Substitutions in a nanobody against a nucleotidyl transferase domain

The surface covered by the nanobody in this study combined several helices, a short stretch of strand and the neighbouring loops. It belonged to a polymerase nucleotidyl transferase domain-containing protein from Verrucomicrobiota. Nothing was measured experimentally; all structures and binding effects were computational predictions.

Target sequence: MNHATFSRKGGRARSLAKTIANRAKAVAYWEARRSGRATAARRRSPPPAPAVIGQLLADYCRRVGITRLELFGSTARGQAKAGSDVDLIATFRDNPGLRFFTMEDEMAAILGVPVHLLTRDAVDEMTNPYRRASILADAKEL

Starting nanobody (VHH): QVQLVETGGGLVQPGGSLRLSCTASGFDFELNTMTWYRQAPGKQRELVAVIGRDGSMRNYTDSVRGRFTISRDNTKNMVYLQMNSLKPEDTAVYYCNVKGSSSWGQGTQVTVSS

Predicted complex (target, then binder):
């Protein structure tokens, strides 16, 4: 949880407005990433520590209906470097539908680094058994 | 420049199947989420299916779930839409795209009529 709650009970409304503004930044980030050139320039910072990731995304998860969030990949192993993605598995209360694909960008804007988001169902249904086993071996609940 | 070429449309009877193909270029295909949209006459273009960069993250609009399957081949820069159990309501021009792009191909016409 970040320190966005400077005001009265309206802290959630301000957090939503900040999330919407961060979505606009994420769109610009992903447009640059599609070109390939800006990706290298934007990978100067390493991801936050796992506990910080959990804190930064806690309000977001409650708002969008994520009931469980797990970290995998290099960040989960303590091996993240500048340019590493934050790899996440989300368990949803309800099927997120097509809105799932905007959530990846929104999380990236909150964290300030690229995010790779999978659903728990997609991990469980993964046909590549080596990749599924690697993801499951790494998984750490946030 | 993003370039998208859709193929595989045609005329089919209700209950039939079609497989649409999309060749994409002008961007880092393997790093990007790909989409299929459709536009029926007199309607706005609507999102039909989405596939994440690793191929395992897929989702669909409710009206096609269970009937349509999106897939991709990152070695060929291609995305596909397998359409089964087609209904007259699926009649539309189908477009692939990369998420967030405002550039469109010509699309491919799918017509489902008895």
């Amino acid at each position: 949880m970040n320190h966005a709650t400077f005001s009265r009970k309206g802290g959630r409304a301000r957090s939503l407005a900040k999330t919407i503004a961060n979505r606009a930044k994420a769109v610009a980030y992903w447009e640059a990433r599609r070109s390939g050139r800006a990706t290298a320039a934007r990978r100067r910072s390493p991801p936050p520590a796992p506990a910080v990731i959990g804190q930064l995304l806690a309000d977001y998860c409650r708002r969008v209906g994520i009931t469980r969030l797990e970290l995998f990949g290099s960040t989960a192993r303590g091996q993240a470097k500048a340019g590493s993605d934050v790899d996440l598995i989300a368990t949803f209360r309800d099927n997120p539908g097509l809105r799932f694909f905007t959530m990846e960008d929104e999380m990236a804007a909150i964290l300030g680094v690229p995010v790779h988001l999978l659903t728990r169902d997609a991990v469980d249904e993964m046909t590549n058994p080596y990749r599924r086993a690697s993801i499951l071996a790494d998984a750490k609940e946030l | 420049q993003v370039q998208l070429v859709e193929t595989g449309g045609g005329l089919v009877q209700p209950g039939g199947s079609l497989r649409l193909s999309c060749t994409a270029s002008g961007f880092d295909f393997e790093l990007n989420t790909m989409t299929w949209y459709r536009q029926a006459p007199g309607k706005q273009r609507e999102l039909v299916a989405v596939i994440g960069r690793d191929g395992s993250m897929r989702n669909y609009t409710d009206s096609v779930r269970g009937r349509f399957t999106i897939s991709r081949d990152n070695t060929k820069n291609m995305v596909y839409l397998q359409m089964n159990s087609l209904k007259p309501e699926d009649t539309a021009v189908y477009y692939c795209n990369v998420k967030g792009s405002s550039s469109w191909g010509q699309g491919t016409q799918v017509t489902v009529s008895s």

Numbering runs sequentially along each chain and follows no antibody scheme. Each variant was made from, and compared with, the best binder so far, called the baseline.

Checked in silico, V50R+R53Y+S56Y looked like a downgrade. These substitutions moved a positive charge within the binder's CDR2 loop and added two aromatic rings. Neither the start nor the variant could be placed reliably on the target, so contacts offered no explanation.

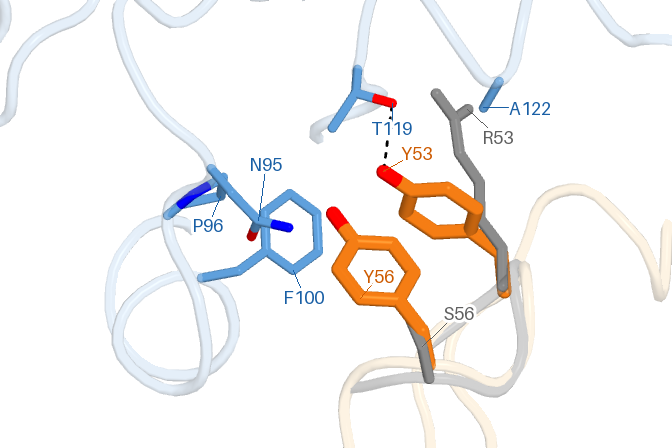
R53Y+S56Y near target N95, F100 and T119, with the old binder laid onto the new pose (old side chains gray, new ones orange, target residues blue). Here and below, any dashes link polar atoms that lie close in one sampled model; the discussion ignores those that don't recur across predictions.

On evaluation, D28E+R58G+G100A was predicted to bind more weakly than the baseline. It altered all three CDRs, but the binding geometry remained uncertain and no single substitution could be blamed.

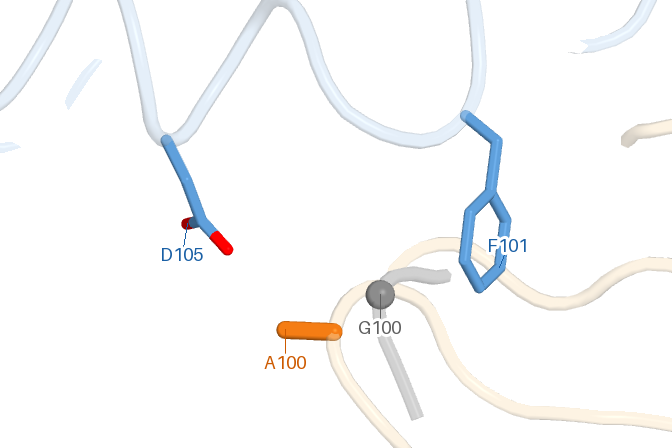
G100A near target F101 and D105, with the old binder laid onto the new pose.

Per the model, K99I probably left recognition of the target unchanged. Replacing a charged CDR3 side chain with a hydrophobic one still gave no dependable pose, and the start remained the baseline.

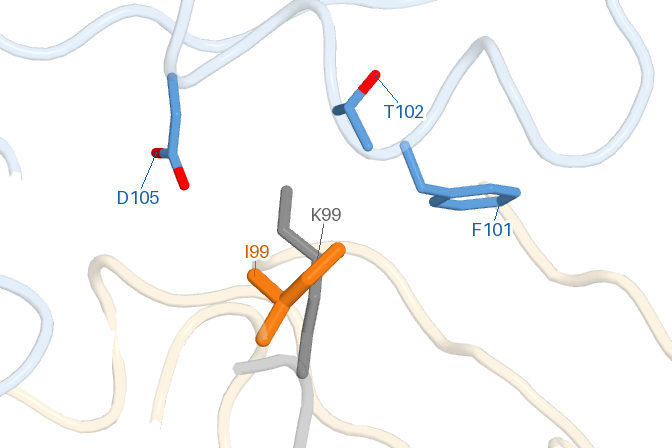
K99I with target F101, T102 and D105.

In silico, M57V looked like a large upgrade. The binder now had a credible pose, with its CDR2 valine against target F100, F101 and L118. A short, branched side chain may have fitted this hydrophobic junction of helix and strand better than flexible methionine. M57V was carried forward.

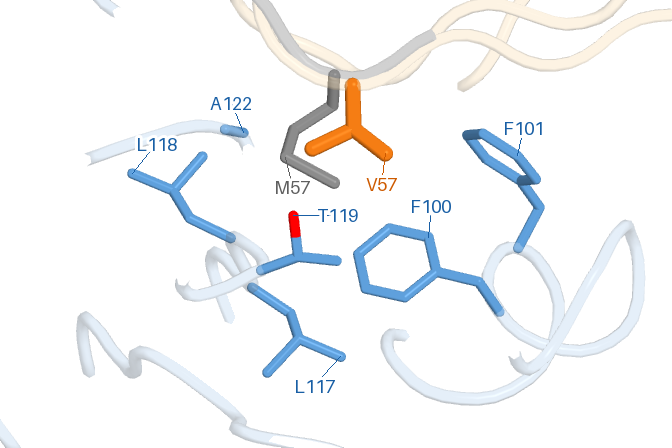
M57V with target F100, F101, L118 and A122.

T35G was predicted to bind far more strongly than the baseline, and was also kept. The CDR1 threonine had made no stable contact, and glycine only grazed target F101, but the pose shifted. Binder T33 gained packing against target F100 and a hydrogen bond to target E104, and the backbone of binder L31 bonded to target R33. Binder F27 and D28 gave up contacts with target S35 and R34, respectively. Removing a side chain plausibly let the neighbouring residues settle into better positions.

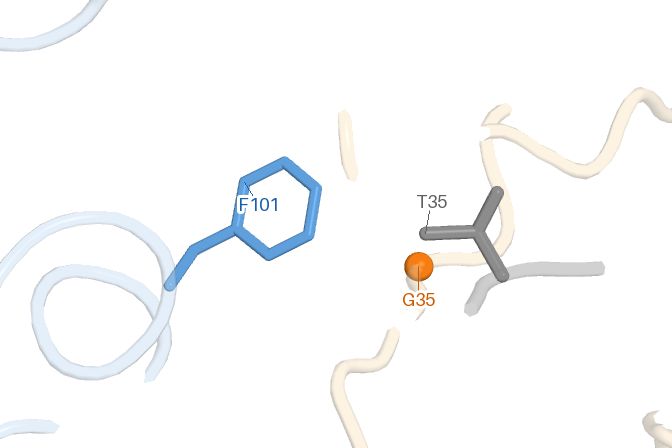
T35G beside target F101.

According to the model, G26L+G35D+G100L probably impaired recognition severely. The three glycines had lightly touched target R34, F101 and W30, respectively, and without them the binder could no longer be placed with confidence. Added bulk, or a charge beside an aromatic ring, may have been responsible, but the effects were not separated.

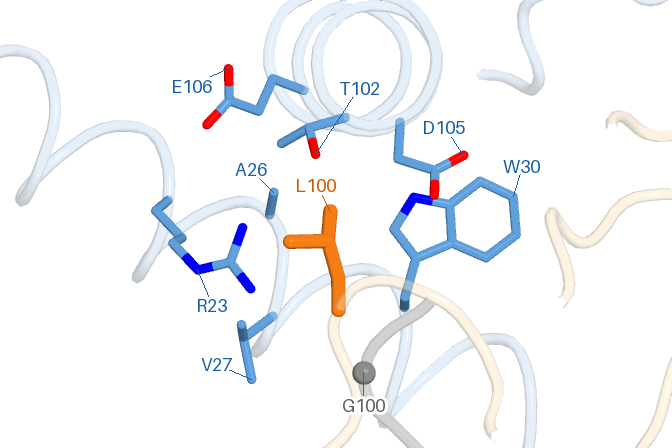
G100L among target R23, V27, W30, T102 and D105.

Checked computationally, T33S+N59Q+K99R looked like an upgrade and became the baseline. Binder S33 kept the hydrogen bond to target E104 and the packing on F101, though not on F100. The longer Q59 in CDR2 hydrogen-bonded to target N95 instead of the target G97 backbone. In CDR3, R99 preserved the salt bridge to target D105 and the packing on target F101 and T102, while its backbone hydrogen bond moved from target W30 to R34. Binder R53 also gained a bond to the target V115 backbone. The credit belonged to the set as a whole.

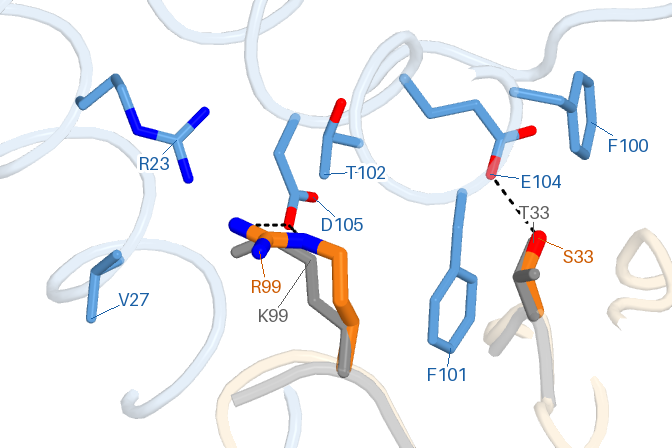
K99R+T33S with target F100, F101, T102, E104 and D105.

When evaluated, D28Q+S33W+R99W was expected to bind far more weakly than the baseline. Binder Q28 bonded to the target G36 backbone, and W33 lay against target F100 and F101 while still bonding to E104. However, binder W99 could not form the salt bridge to target D105, binder V57 lost target T119 and A122, and binder Q59 lost its bond to target N95. The new contacts apparently did not repay these losses.

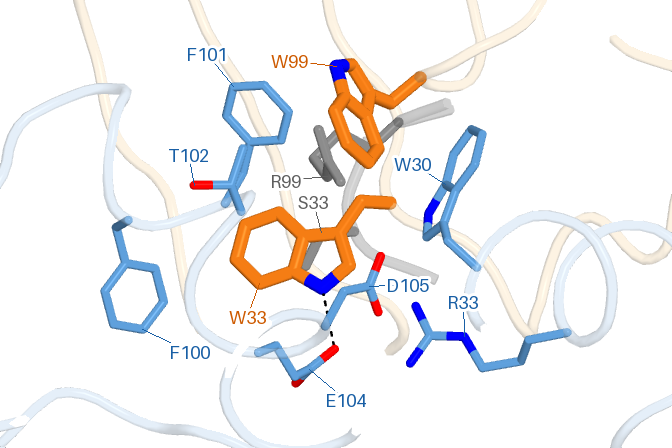
R99W+S33W with target W30, F100, F101, E104 and D105.

Per the model, the reversion G35T probably impaired recognition greatly. Threonine lacked even glycine's light touch on target F101. Binder L47 came away from target F101, binder R53 from the target V115 backbone, and binder V57 from target A122. This supported the inference that position 35 acted indirectly, through how the rest of the binder sat.

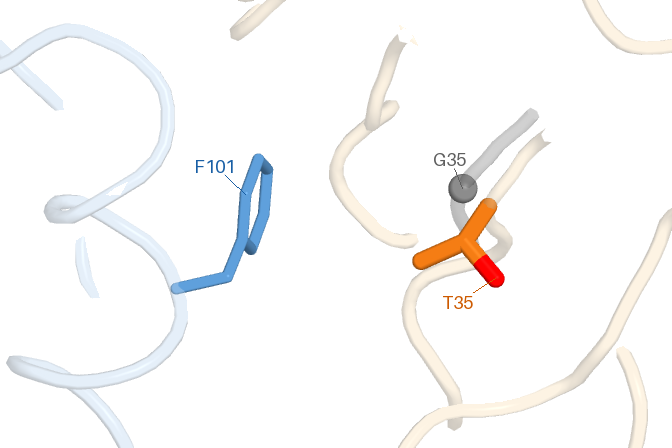
G35T beside target F101.

V50W looked like a large downgrade in silico. The CDR2 valine had rested on target L98 and F101, whereas tryptophan met target F100 and F101, and binder V57 lost target A122. The patch was hydrophobic, but the indole ring was probably too large for it.

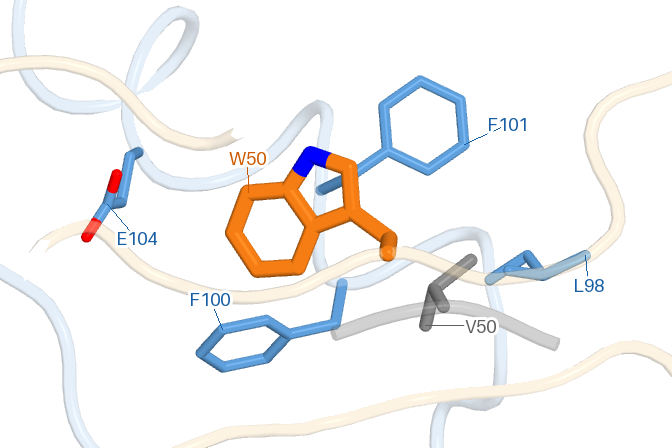
V50W with target L98, F100, F101 and E104.

Evaluation of N32L+S33T+S56T predicted much weaker binding than the baseline. Binder N32 had leaned on target R34, binder S33 had bonded to target E104, and binder S56 had brushed target L118, A122 and M126. The variant had no reliable pose. Since an earlier baseline had accommodated T33, suspicion fell on the other two substitutions or on the combination.

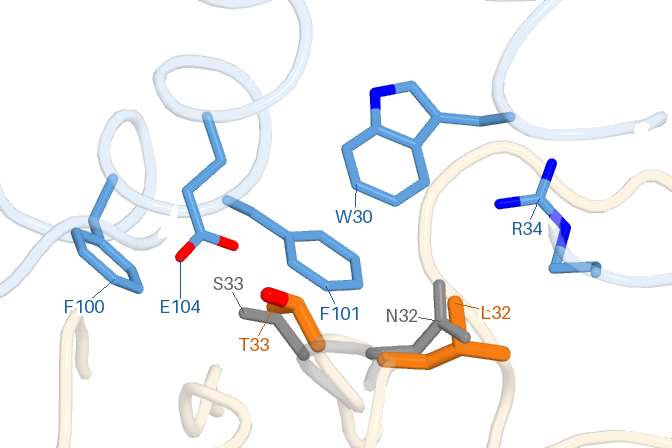
S33T+N32L near target W30, R34, F101 and E104, with the variant laid onto the earlier design's pose.

By the model's account, S33W alone probably damaged recognition badly. Tryptophan still touched target F101 but lacked serine's hydrogen bond to target E104. Binder L47 lost target F101, and binder V57 lost target T119 and A122. Both variants containing W33 disturbed V57, whether or not the hydrogen bond survived, which suggested that bulk was the problem.

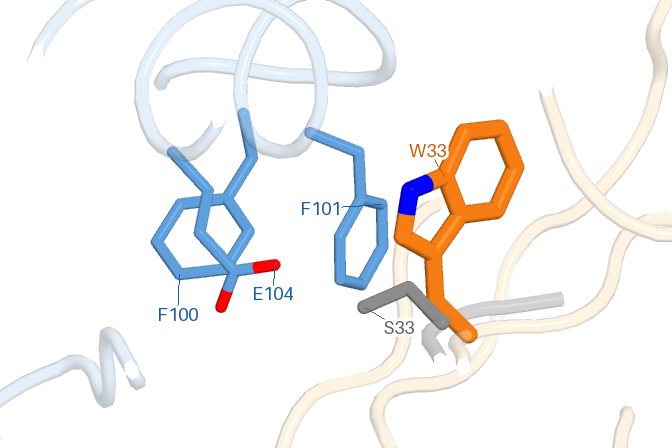
S33W with target F100, F101 and E104.

Checked in silico, L31E looked like a wash and was not kept. The CDR1 leucine had only skimmed target R33, and glutamate lay near the similarly charged target D85. Any repulsion seemed to cost little, perhaps because solvent screened it.

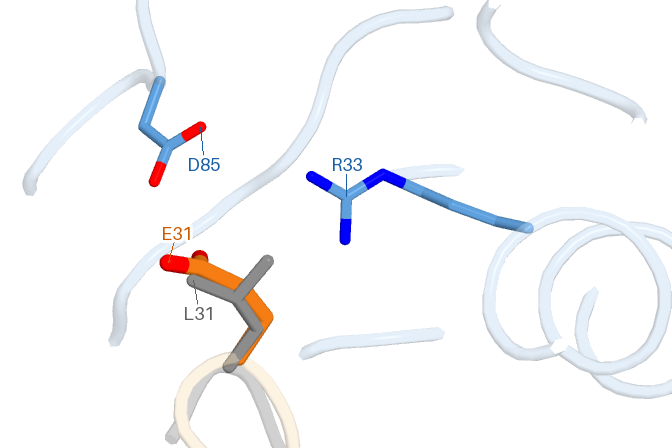
L31E with target R33 and D85.

V57Q+Q59N+R99F was computed to bind more weakly than the baseline. In a shifted pose, binder Q57 hydrogen-bonded to the target strand at L117 and T119, and binder N59 traded the bond to target N95 for packing on target L98 and F101. Binder F99 still met target F101 and T102 but had no charge to pair with D105, and binder S33 lost target E104. Losing both acidic partners may have outweighed the new bonds.

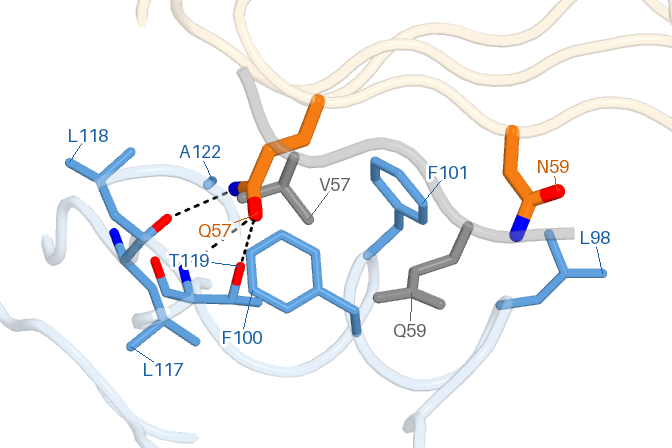
V57Q+Q59N with target L98, F100, F101, L117 and T119.

Per the model, D54V probably weakened recognition sharply. The CDR2 aspartate had formed a salt bridge with target R131, whereas valine rested against target H116. Binder V57 also lost target A122, and binder R99 came near the positive target R34. Hydrophobic contact appeared to be a poor replacement for the charge pair.

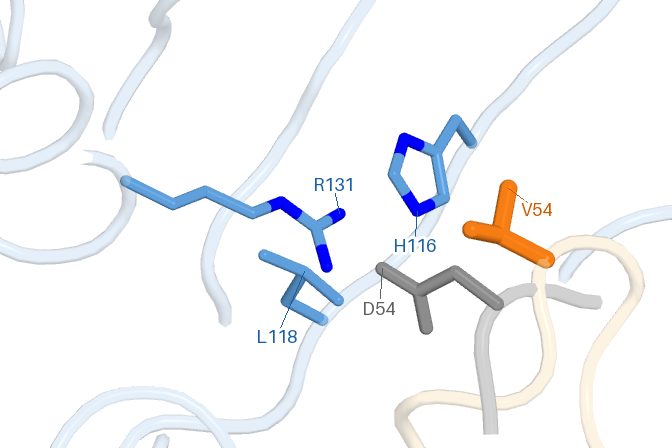
D54V with target H116, L118 and R131.

In silico, D28E came out about even, and the baseline stood. The CDR1 aspartate had made only marginal contact with target R33 and R34, while the longer glutamate formed a salt bridge with R33. The contacts did not explain why this brought no gain, although exposed salt bridges often contribute little.

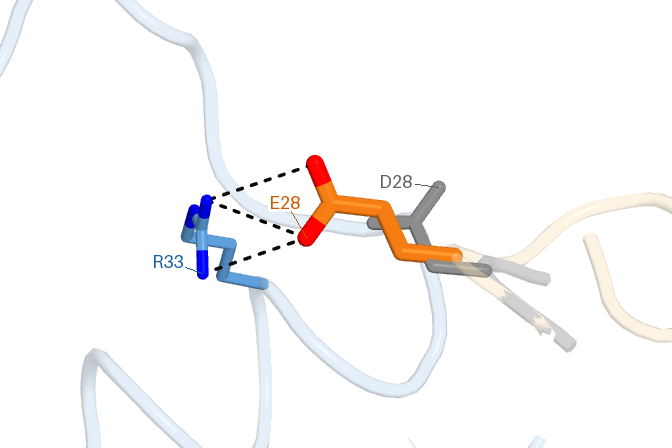
D28E beside target R33.

The best design overall carried T33S+T35G+M57V+N59Q+K99R. It had a confidently modelled interface and was predicted to bind far better than the start.

Final sequence: QVQLVETGGGLVQPGGSLRLSCTASGFDFELNSMGWYRQAPGKQRELVAVIGRDGSVRQYTDSVRGRFTISRDNTKNMVYLQMNSLKPEDTAVYYCNVRGSSSWGQGTQVTVSS

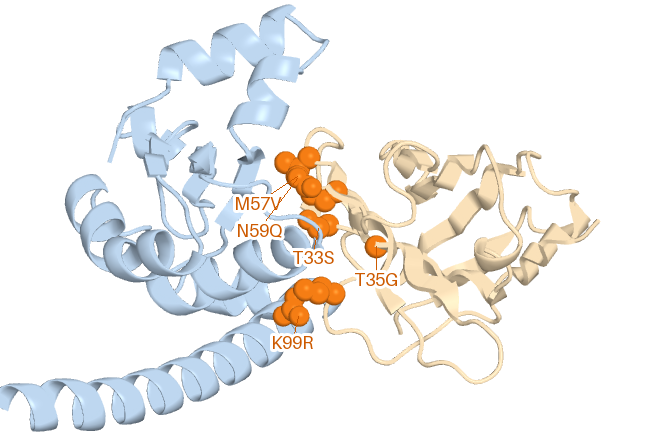
The whole final complex, with the target pale blue, the binder pale orange and side chains that differ from the start as orange spheres.

The predictions favored modestly sized hydrophobic side chains at the centre of the interface: binder L47 and V50 against target L98 and F101, and binder V57 against target F100, L118, T119 and A122. Valine at binder position 57 and glycine at 35 gave the clearest individual gains, and several of the large setbacks shared a loss of contact between binder V57 and target A122.

Around that centre, they favored matched polar partners, most clearly an acidic binder residue at 54 facing target R131. The best design also paired binder R53 with target D85, a small hydroxyl at binder 33 with target E104, binder Q59 with target N95, and a positive charge at binder 99 with target D105, although the separate worth of these pairs was not established. Binder positions 28 and 31 accepted glutamate without benefit. The changes to avoid, on these predictions, were tryptophan at binder 33 or 50, a return to threonine at 35, and exchanging the charge at 54 for a hydrophobic side chain.